The target was a DUF4242 domain-containing protein.

Target sequence: MGRYVIERELPGAGELDEQQLHDISARSNEVLAGMSHIEWVQSWVTDDKLYCVYDAANPEDIAEHARQGGFPCDRVSPVTGTISPETGR

Starting minibinder sequence: HYTSRQKSVLNRIEDEAEKAYEGVKVMFKILKNYSKKRLTFEVEKMIKQFDDFIKSLLKKNKLGSKDSFDEVKDDVLKRRNKFAKNLNELLAKQ

Folding the sequences together gives this model.
Amino acid sequence: MGRYVIERELPGAGELDEQQLHDISARSNEVLAGMSHIEWVQSWVTDDKLYCVYDAANPEDIAEHARQGGFPCDRVSPVTGTISPETGR
Amino acid sequence: HYTSRQKSVLNRIEDEAEKAYEGVKVMFKILKNYSKKRLTFEVEKMIKQFDDFIKSLLKKNKLGSKDSFDEVKDDVLKRRNKFAKNLNELLAKQ
Repeated sequence: MGRYVIERELPGAGELDEQQLHDISARSNEVLAGMSHIEWVQSWVTDDKLYCVYDAANPEDIAEHARQGGFPCDRVSPVTGTISPETGR
Repeated sequence: HYTSRQKSVLNRIEDEAEKAYEGVKVMFKILKNYSKKRLTFEVEKMIKQFDDFIKSLLKKNKLGSKDSFDEVKDDVLKRRNKFAKNLNELLAKQ
């Protein structure tokens, strides 16, 4: 299992209403229910872009999730480490 | 007649196309505020991602060389082009 950050270009994403965000999330959950070795951790919604974090055995599972869900999948970056204010002490 | 490996690859392409089409159809209903121009851009990206999937699938199944691809080329392209046509028809209904 590795951790990945996915960038999804979705113009106007910051203007999606509560029902639309619910429906996108529900669709993602429906797709994930038919998959194994992939887990959705968190997504951040910005003005025109989603930043999604997934744990997956292979990055191909992230692409398959996107194809099945109809989600943009513009860049998939493996997480190789983390830093925080604590790291700098 | 195709070998079992060739049939498996062609069936996998068709299965993935059906799943991707359903996903795009659901997303278009959710994204009802998007312009047709924006949805067209998303369709173009989905088709490119599907082409990349096909190339990877062929390579993984030892069908990526010129000779081995030529044996299945017409049926691969038929399925790929049907997927693209289906997505463009979905756009036309928006």

All structures and effects on binding described here were predicted computationally rather than measured.

## Step 1: Positions 27, 31 and 38

Under the binder substitutions Met27Lys, Leu31Ile and Arg38Pro, the interface was predicted to become far weaker. The variant could not be placed reliably on the target. Met27, in the binder's first helix, had packed against target Ile24, Gly70 and Phe71, and Arg38, in the second, against target Pro11. A charge in a nonpolar patch and a proline in a helix were both plausible causes, but neither was tested alone.

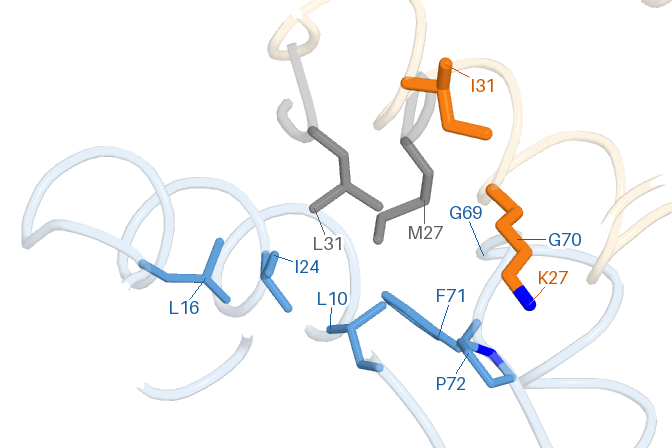
Met27Lys and Leu31Ile overlaid on the earlier pose, with old side chains gray, new ones orange and target residues, including Leu16, Ile24 and Phe71, blue. Each close-up shows one of several predicted models, with close polar atoms joined by dashes; a bond that most other predictions lack is treated as absent in the text.

## Step 2: Position 41

In predicted binding, the Phe41Tyr variant was essentially unchanged. Phe41, in the binder's second helix, had no consistent contact, and tyrosine only grazed target Glu9. The starting design remained the running best.

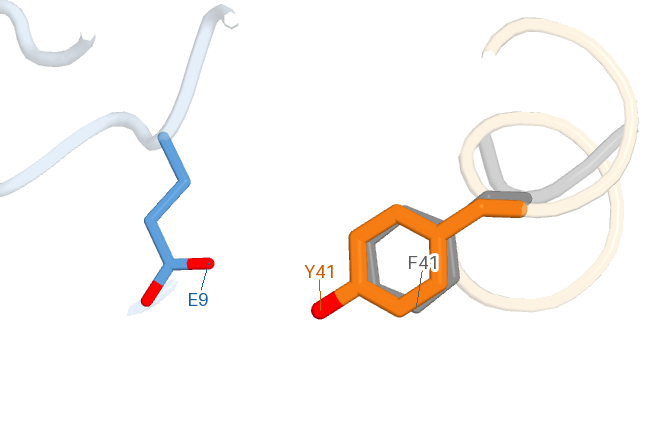
Phe41Tyr beside target Glu9.

## Step 3: Position 33

Applied to this binder, Asn33Arg was predicted to be detrimental. The loop asparagine had brushed target Gln20, whereas arginine lay against target Gly12 and formed a salt bridge with Glu15. These added contacts did not explain the decline, and the substitution was dropped.

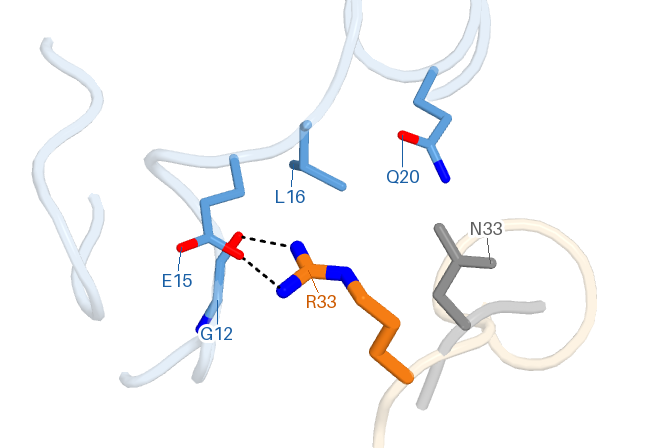
Asn33Arg among target Gly12, Glu15, Leu16 and Gln20.

## Step 4: Position 45

Under Lys45Phe, the modelled interface became far stronger, and this variant became the running best. Lys45, in the binder's second helix, had formed a salt bridge with target Asp74. Phenylalanine instead packed across target Glu9, Pro72 and Asp74.

Elsewhere, binder Asn33 gained a hydrogen bond to target Gln20, binder Arg38 gained a salt bridge to target Glu15, and binder Tyr34 shifted from target Leu10 to Leu16. The benefit may therefore have come from the overall fit as well as from the ring itself.

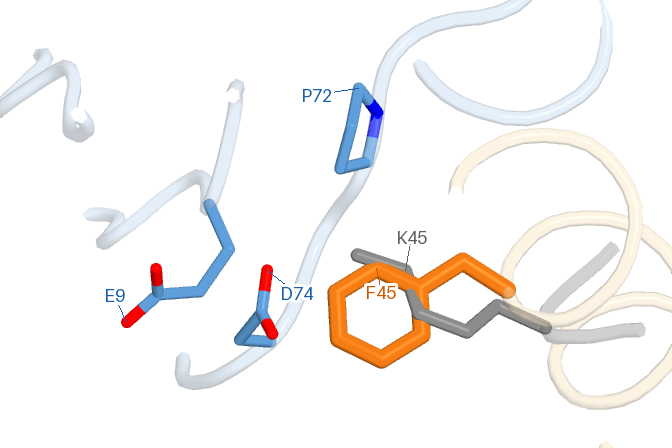
Lys45Phe with target Glu9, Pro72 and Asp74.

## Step 5: Positions 16, 30 and 31

The Glu16Val, Ile30Val and Leu31Val variant was severely impaired in predicted binding, and no dependable pose emerged. In the binder's first helix, Glu16 had paired with target Arg67, and Ile30 had rested on the target helix bearing Gln20, Asp23 and Ile24. Valine is short, uncharged and a modest helix former, so any of the three could have contributed.

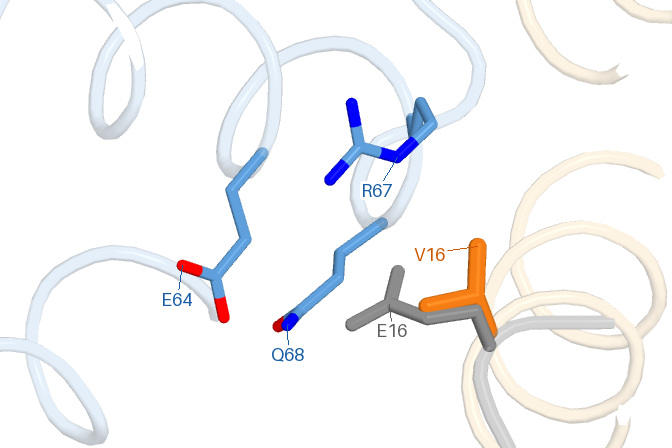
Glu16Val overlaid on the earlier pose, near target Glu64, Arg67 and Gln68.

## Step 6: Positions 22, 30 and 34

Together, Glu22Asp, Ile30Ala and Tyr34Leu were predicted to be highly detrimental. Binder Ala30 kept a backbone hydrogen bond to target Gln20 but packed only against Ile24. Binder Leu34 lost the tyrosine's hydrogen bond to the target Pro11 backbone and its packing against Pro11 and Leu16. Binder position 22 skimmed target Arg27 both before and after, so the other two substitutions seemed the likelier causes.

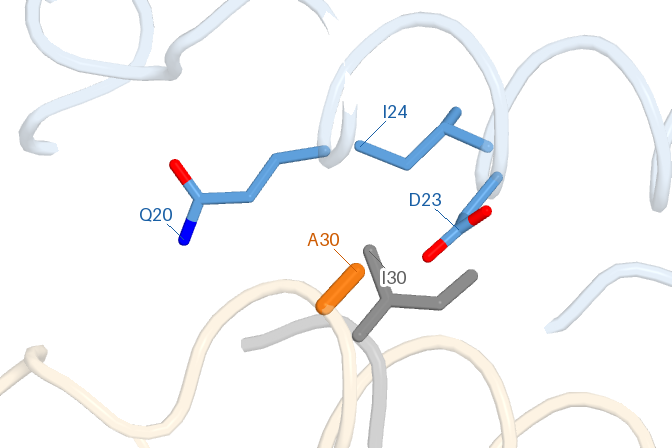
Ile30Ala facing target Gln20, Asp23 and Ile24.

## Step 7: Position 34

Under Tyr34Trp, the computed interface became neither stronger nor weaker. The larger ring in the binder's loop spread over target Leu10, Pro11, Gly12 and Leu16 but gave up the hydrogen bond to the Pro11 backbone. The two effects may have cancelled, and tyrosine was retained.

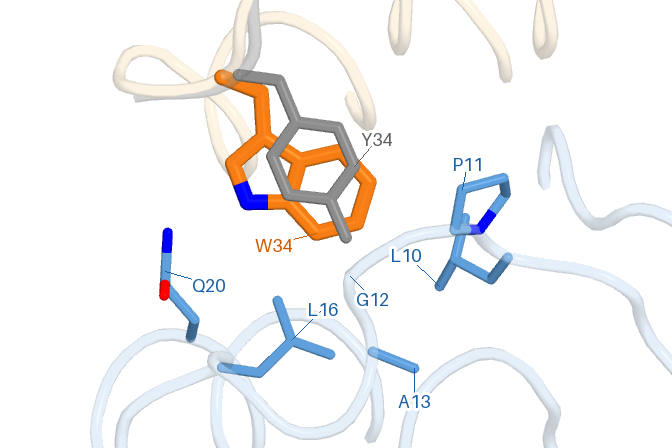
Tyr34Trp with target Leu10, Pro11, Gly12 and Leu16.

## Step 8: Position 45

Predicted binding of the Phe45Arg variant was greatly impaired. Arginine still packed against target Glu9, Pro72 and Asp74, and added a salt bridge to Asp74 and a hydrogen bond to the Glu9 backbone. These local contacts did not account for the result. The cost may have lain elsewhere, since binder Arg38 lost its salt bridge to target Glu15 and binder Met46 its packing against target Arg67.

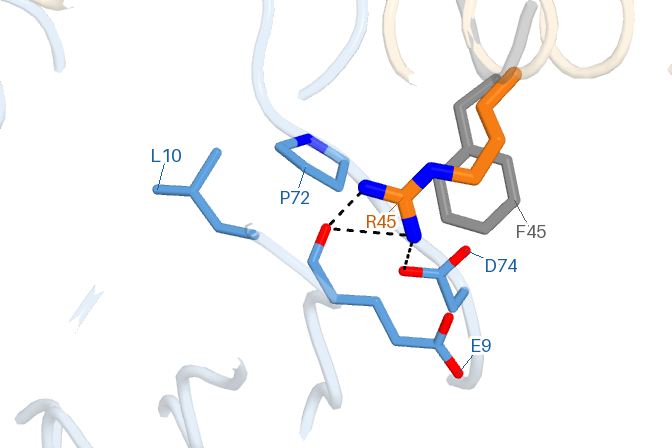
Phe45Arg with target Glu9, Leu10, Pro72 and Asp74.

## Step 9: Position 38

Applied to the running best, Arg38Asn was predicted to be strongly detrimental, leaving the pose uncertain. Binder Arg38 had lain against target Pro11 while pairing with Glu15. Asparagine, short and neutral, probably could fill neither role.

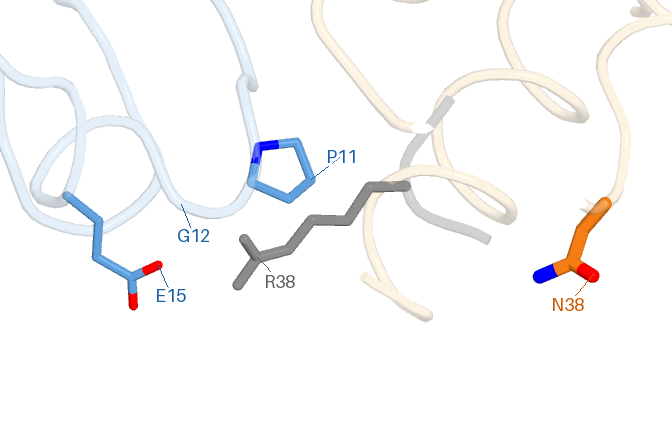
Arg38Asn overlaid on the earlier pose, near target Pro11, Gly12 and Glu15.

## Step 10: Positions 27, 33 and 41

Under Met27Glu, Asn33Gln and Phe41Trp, the interface was expected to become far weaker, and the binder had no reliable placement. Binder Asn33 had hydrogen-bonded to target Gln20, and binder Phe41 by now packed against target Glu9 and Pro11. Larger side chains might have disturbed either site. As in step 1, a charge facing target Ile24 and Phe71 was also suspect.

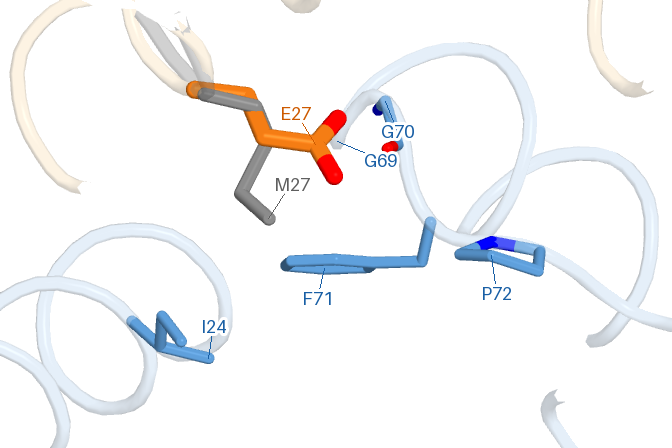
Met27Glu overlaid on the earlier pose, near target Ile24, Gly70 and Phe71.

## Step 11: Position 30

The Ile30Leu variant was severely impaired in computed binding and gave no trustworthy pose. Leucine matches isoleucine in size but branches one carbon farther from the backbone. Packing against target Gln20, Asp23 and Ile24 thus appeared to depend on shape as well as hydrophobicity.

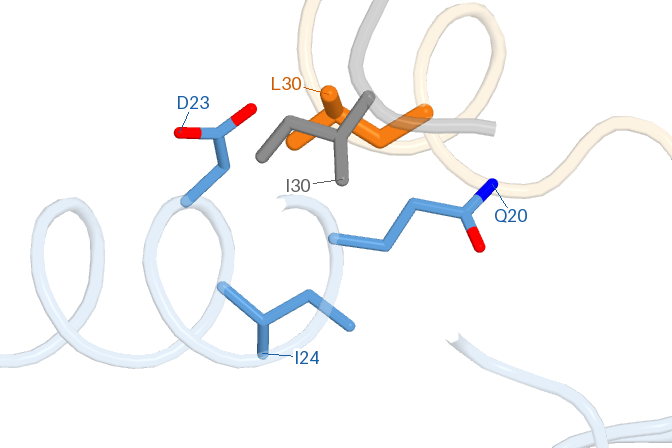
Ile30Leu with target Gln20, Asp23 and Ile24.

## Step 12: Position 42

Glu42Asp was predicted to be highly detrimental to binding. Glu42, in the binder's second helix, had only just reached target Pro72, and the shorter aspartate made no lasting contact. So small a loss hardly explained the effect, although aspartate's lower helix propensity may have contributed.

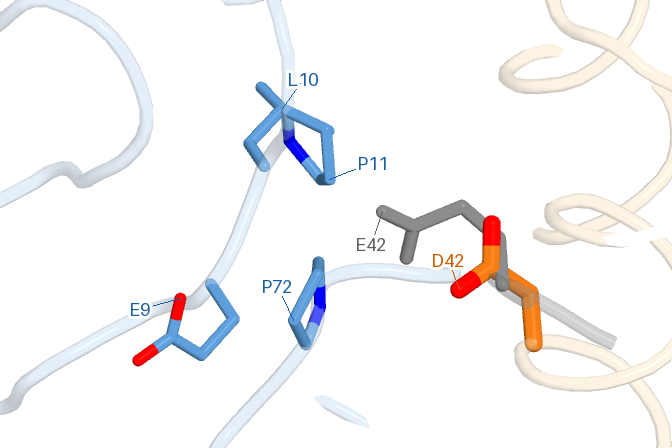
Glu42Asp near target Glu9, Leu10, Pro11 and Pro72.

## Step 13: Position 26

Under Val26Arg, the predicted interface stayed about as strong. Both side chains packed against target Arg27 from the binder's first helix. Arginine added a salt bridge to target Glu30 but brought its positive charge close to Arg27, which perhaps offset the gain. Valine was retained.

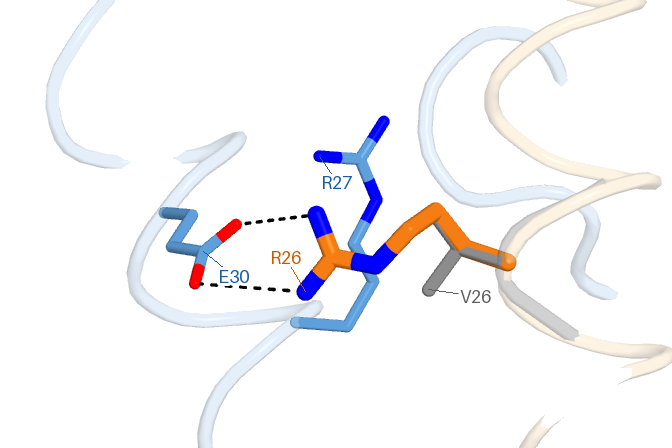
Val26Arg beside target Arg27 and Glu30.

## Step 14: Positions 20, 22 and 27

The Ala20Tyr, Glu22Gln and Met27Asp variant was greatly impaired in modelled binding, with its pose unresolved. Binder Ala20 and Glu22 had only brushed target Arg67 and Arg27, respectively. A charge in place of binder Met27 again accompanied a large loss, though the bulky tyrosine might also have interfered. The Lys45Phe variant remained the running best.

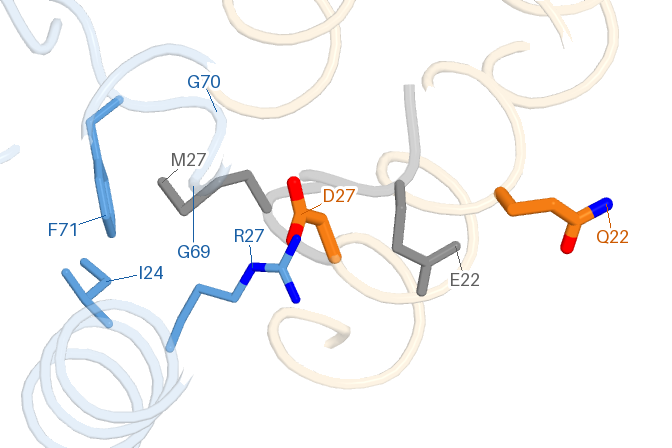
Met27Asp and Glu22Gln with target Ile24, Arg27, Gly70 and Phe71.

## Step 15: Positions 34, 41 and 45

Applied together, Tyr34Phe, Phe41Tyr and Phe45Lys were predicted to be beneficial, and all three entered the running best. Binder Phe34 lost the hydrogen bond to target Pro11 but packed against Leu10 and Leu16, suitable partners for a nonpolar ring. Binder Tyr41 hydrogen-bonded to target Glu9 and stayed against Pro11. The restored Lys45 paired with target Asp74 and hydrogen-bonded to the Glu9 backbone, while binder Met46 moved from target Arg67 to Phe71 and Pro72.

No single substitution could be credited. In the starting design, Phe41Tyr had been neutral and lysine far poorer than phenylalanine at position 45, which suggested that these positions depended on one another.

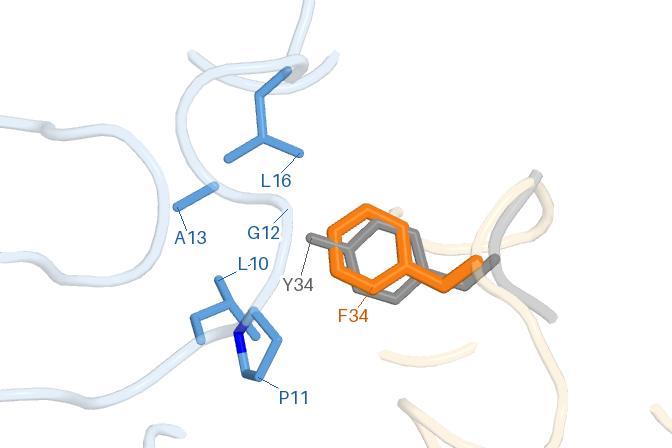
Tyr34Phe with target Leu10, Pro11, Gly12 and Leu16.

## Step 16: Position 42

Under Glu42Tyr, the interface was predicted to become stronger, and the substitution was kept. In the running best, binder Glu42 had rested against target Leu10. Tyrosine instead packed against target Pro72 and hydrogen-bonded to the Gly70 backbone, plausibly securing that loop, since aromatic rings sit well against proline. Binder Arg38 also gained packing against target Gly12, and binder Lys45 exchanged its hydrogen bond to target Glu9 for a salt bridge.

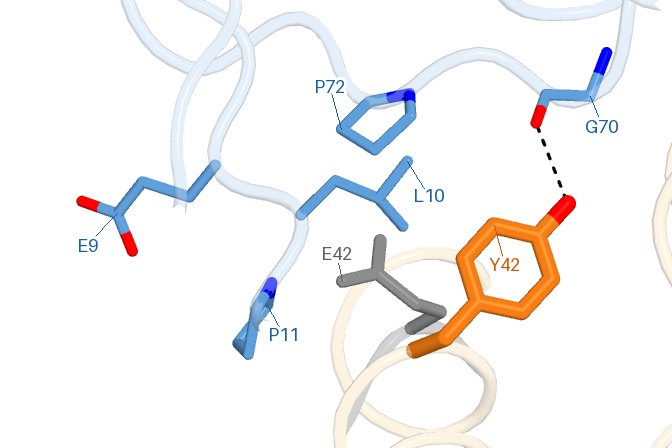
Glu42Tyr with target Leu10, Gly70 and Pro72.

## The final design

The step 16 variant was the overall best. It differed from the start by Tyr34Phe, Phe41Tyr and Glu42Tyr, and had a confidently modelled interface and far better predicted binding.

Final sequence: HYTSRQKSVLNRIEDEAEKAYEGVKVMFKILKNFSKKRLTYYVEKMIKQFDDFIKSLLKKNKLGSKDSFDEVKDDVLKRRNKFAKNLNELLAKQ

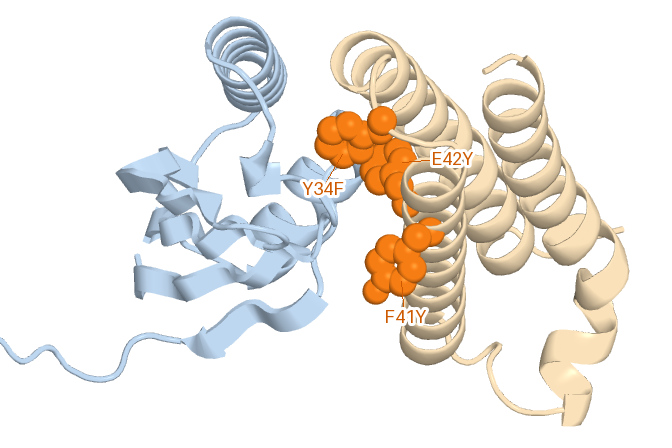
The final complex, with the target pale blue, the binder pale orange and side chains that differ from the start as orange spheres.

## What the predictions favored

In the binder's first helix, the predictions favored nonpolar Met27 against target Ile24, Gly70 and Phe71, and the particular shape of Ile30 against target Gln20, Asp23 and Ile24. In the binder's loop, they favored Asn33 and an aromatic ring at position 34, facing target Leu10 and Leu16.

In the second helix, they favored long, positive Arg38 beside target Pro11 and Glu15, and tyrosines at 41 and 42 that both packed and formed hydrogen bonds. Position 45 depended on context: phenylalanine served best among the original neighbors, whereas the final design used lysine to bridge target Glu9 and Asp74.

The substitutions to avoid were Ile30Leu, Asn33Arg, Arg38Asn, Glu42Asp and Phe45Arg, and probably any charge at binder position 27, although that was tested only in combinations. Neither a conservative substitution nor an extra salt bridge guaranteed that predicted binding would be preserved.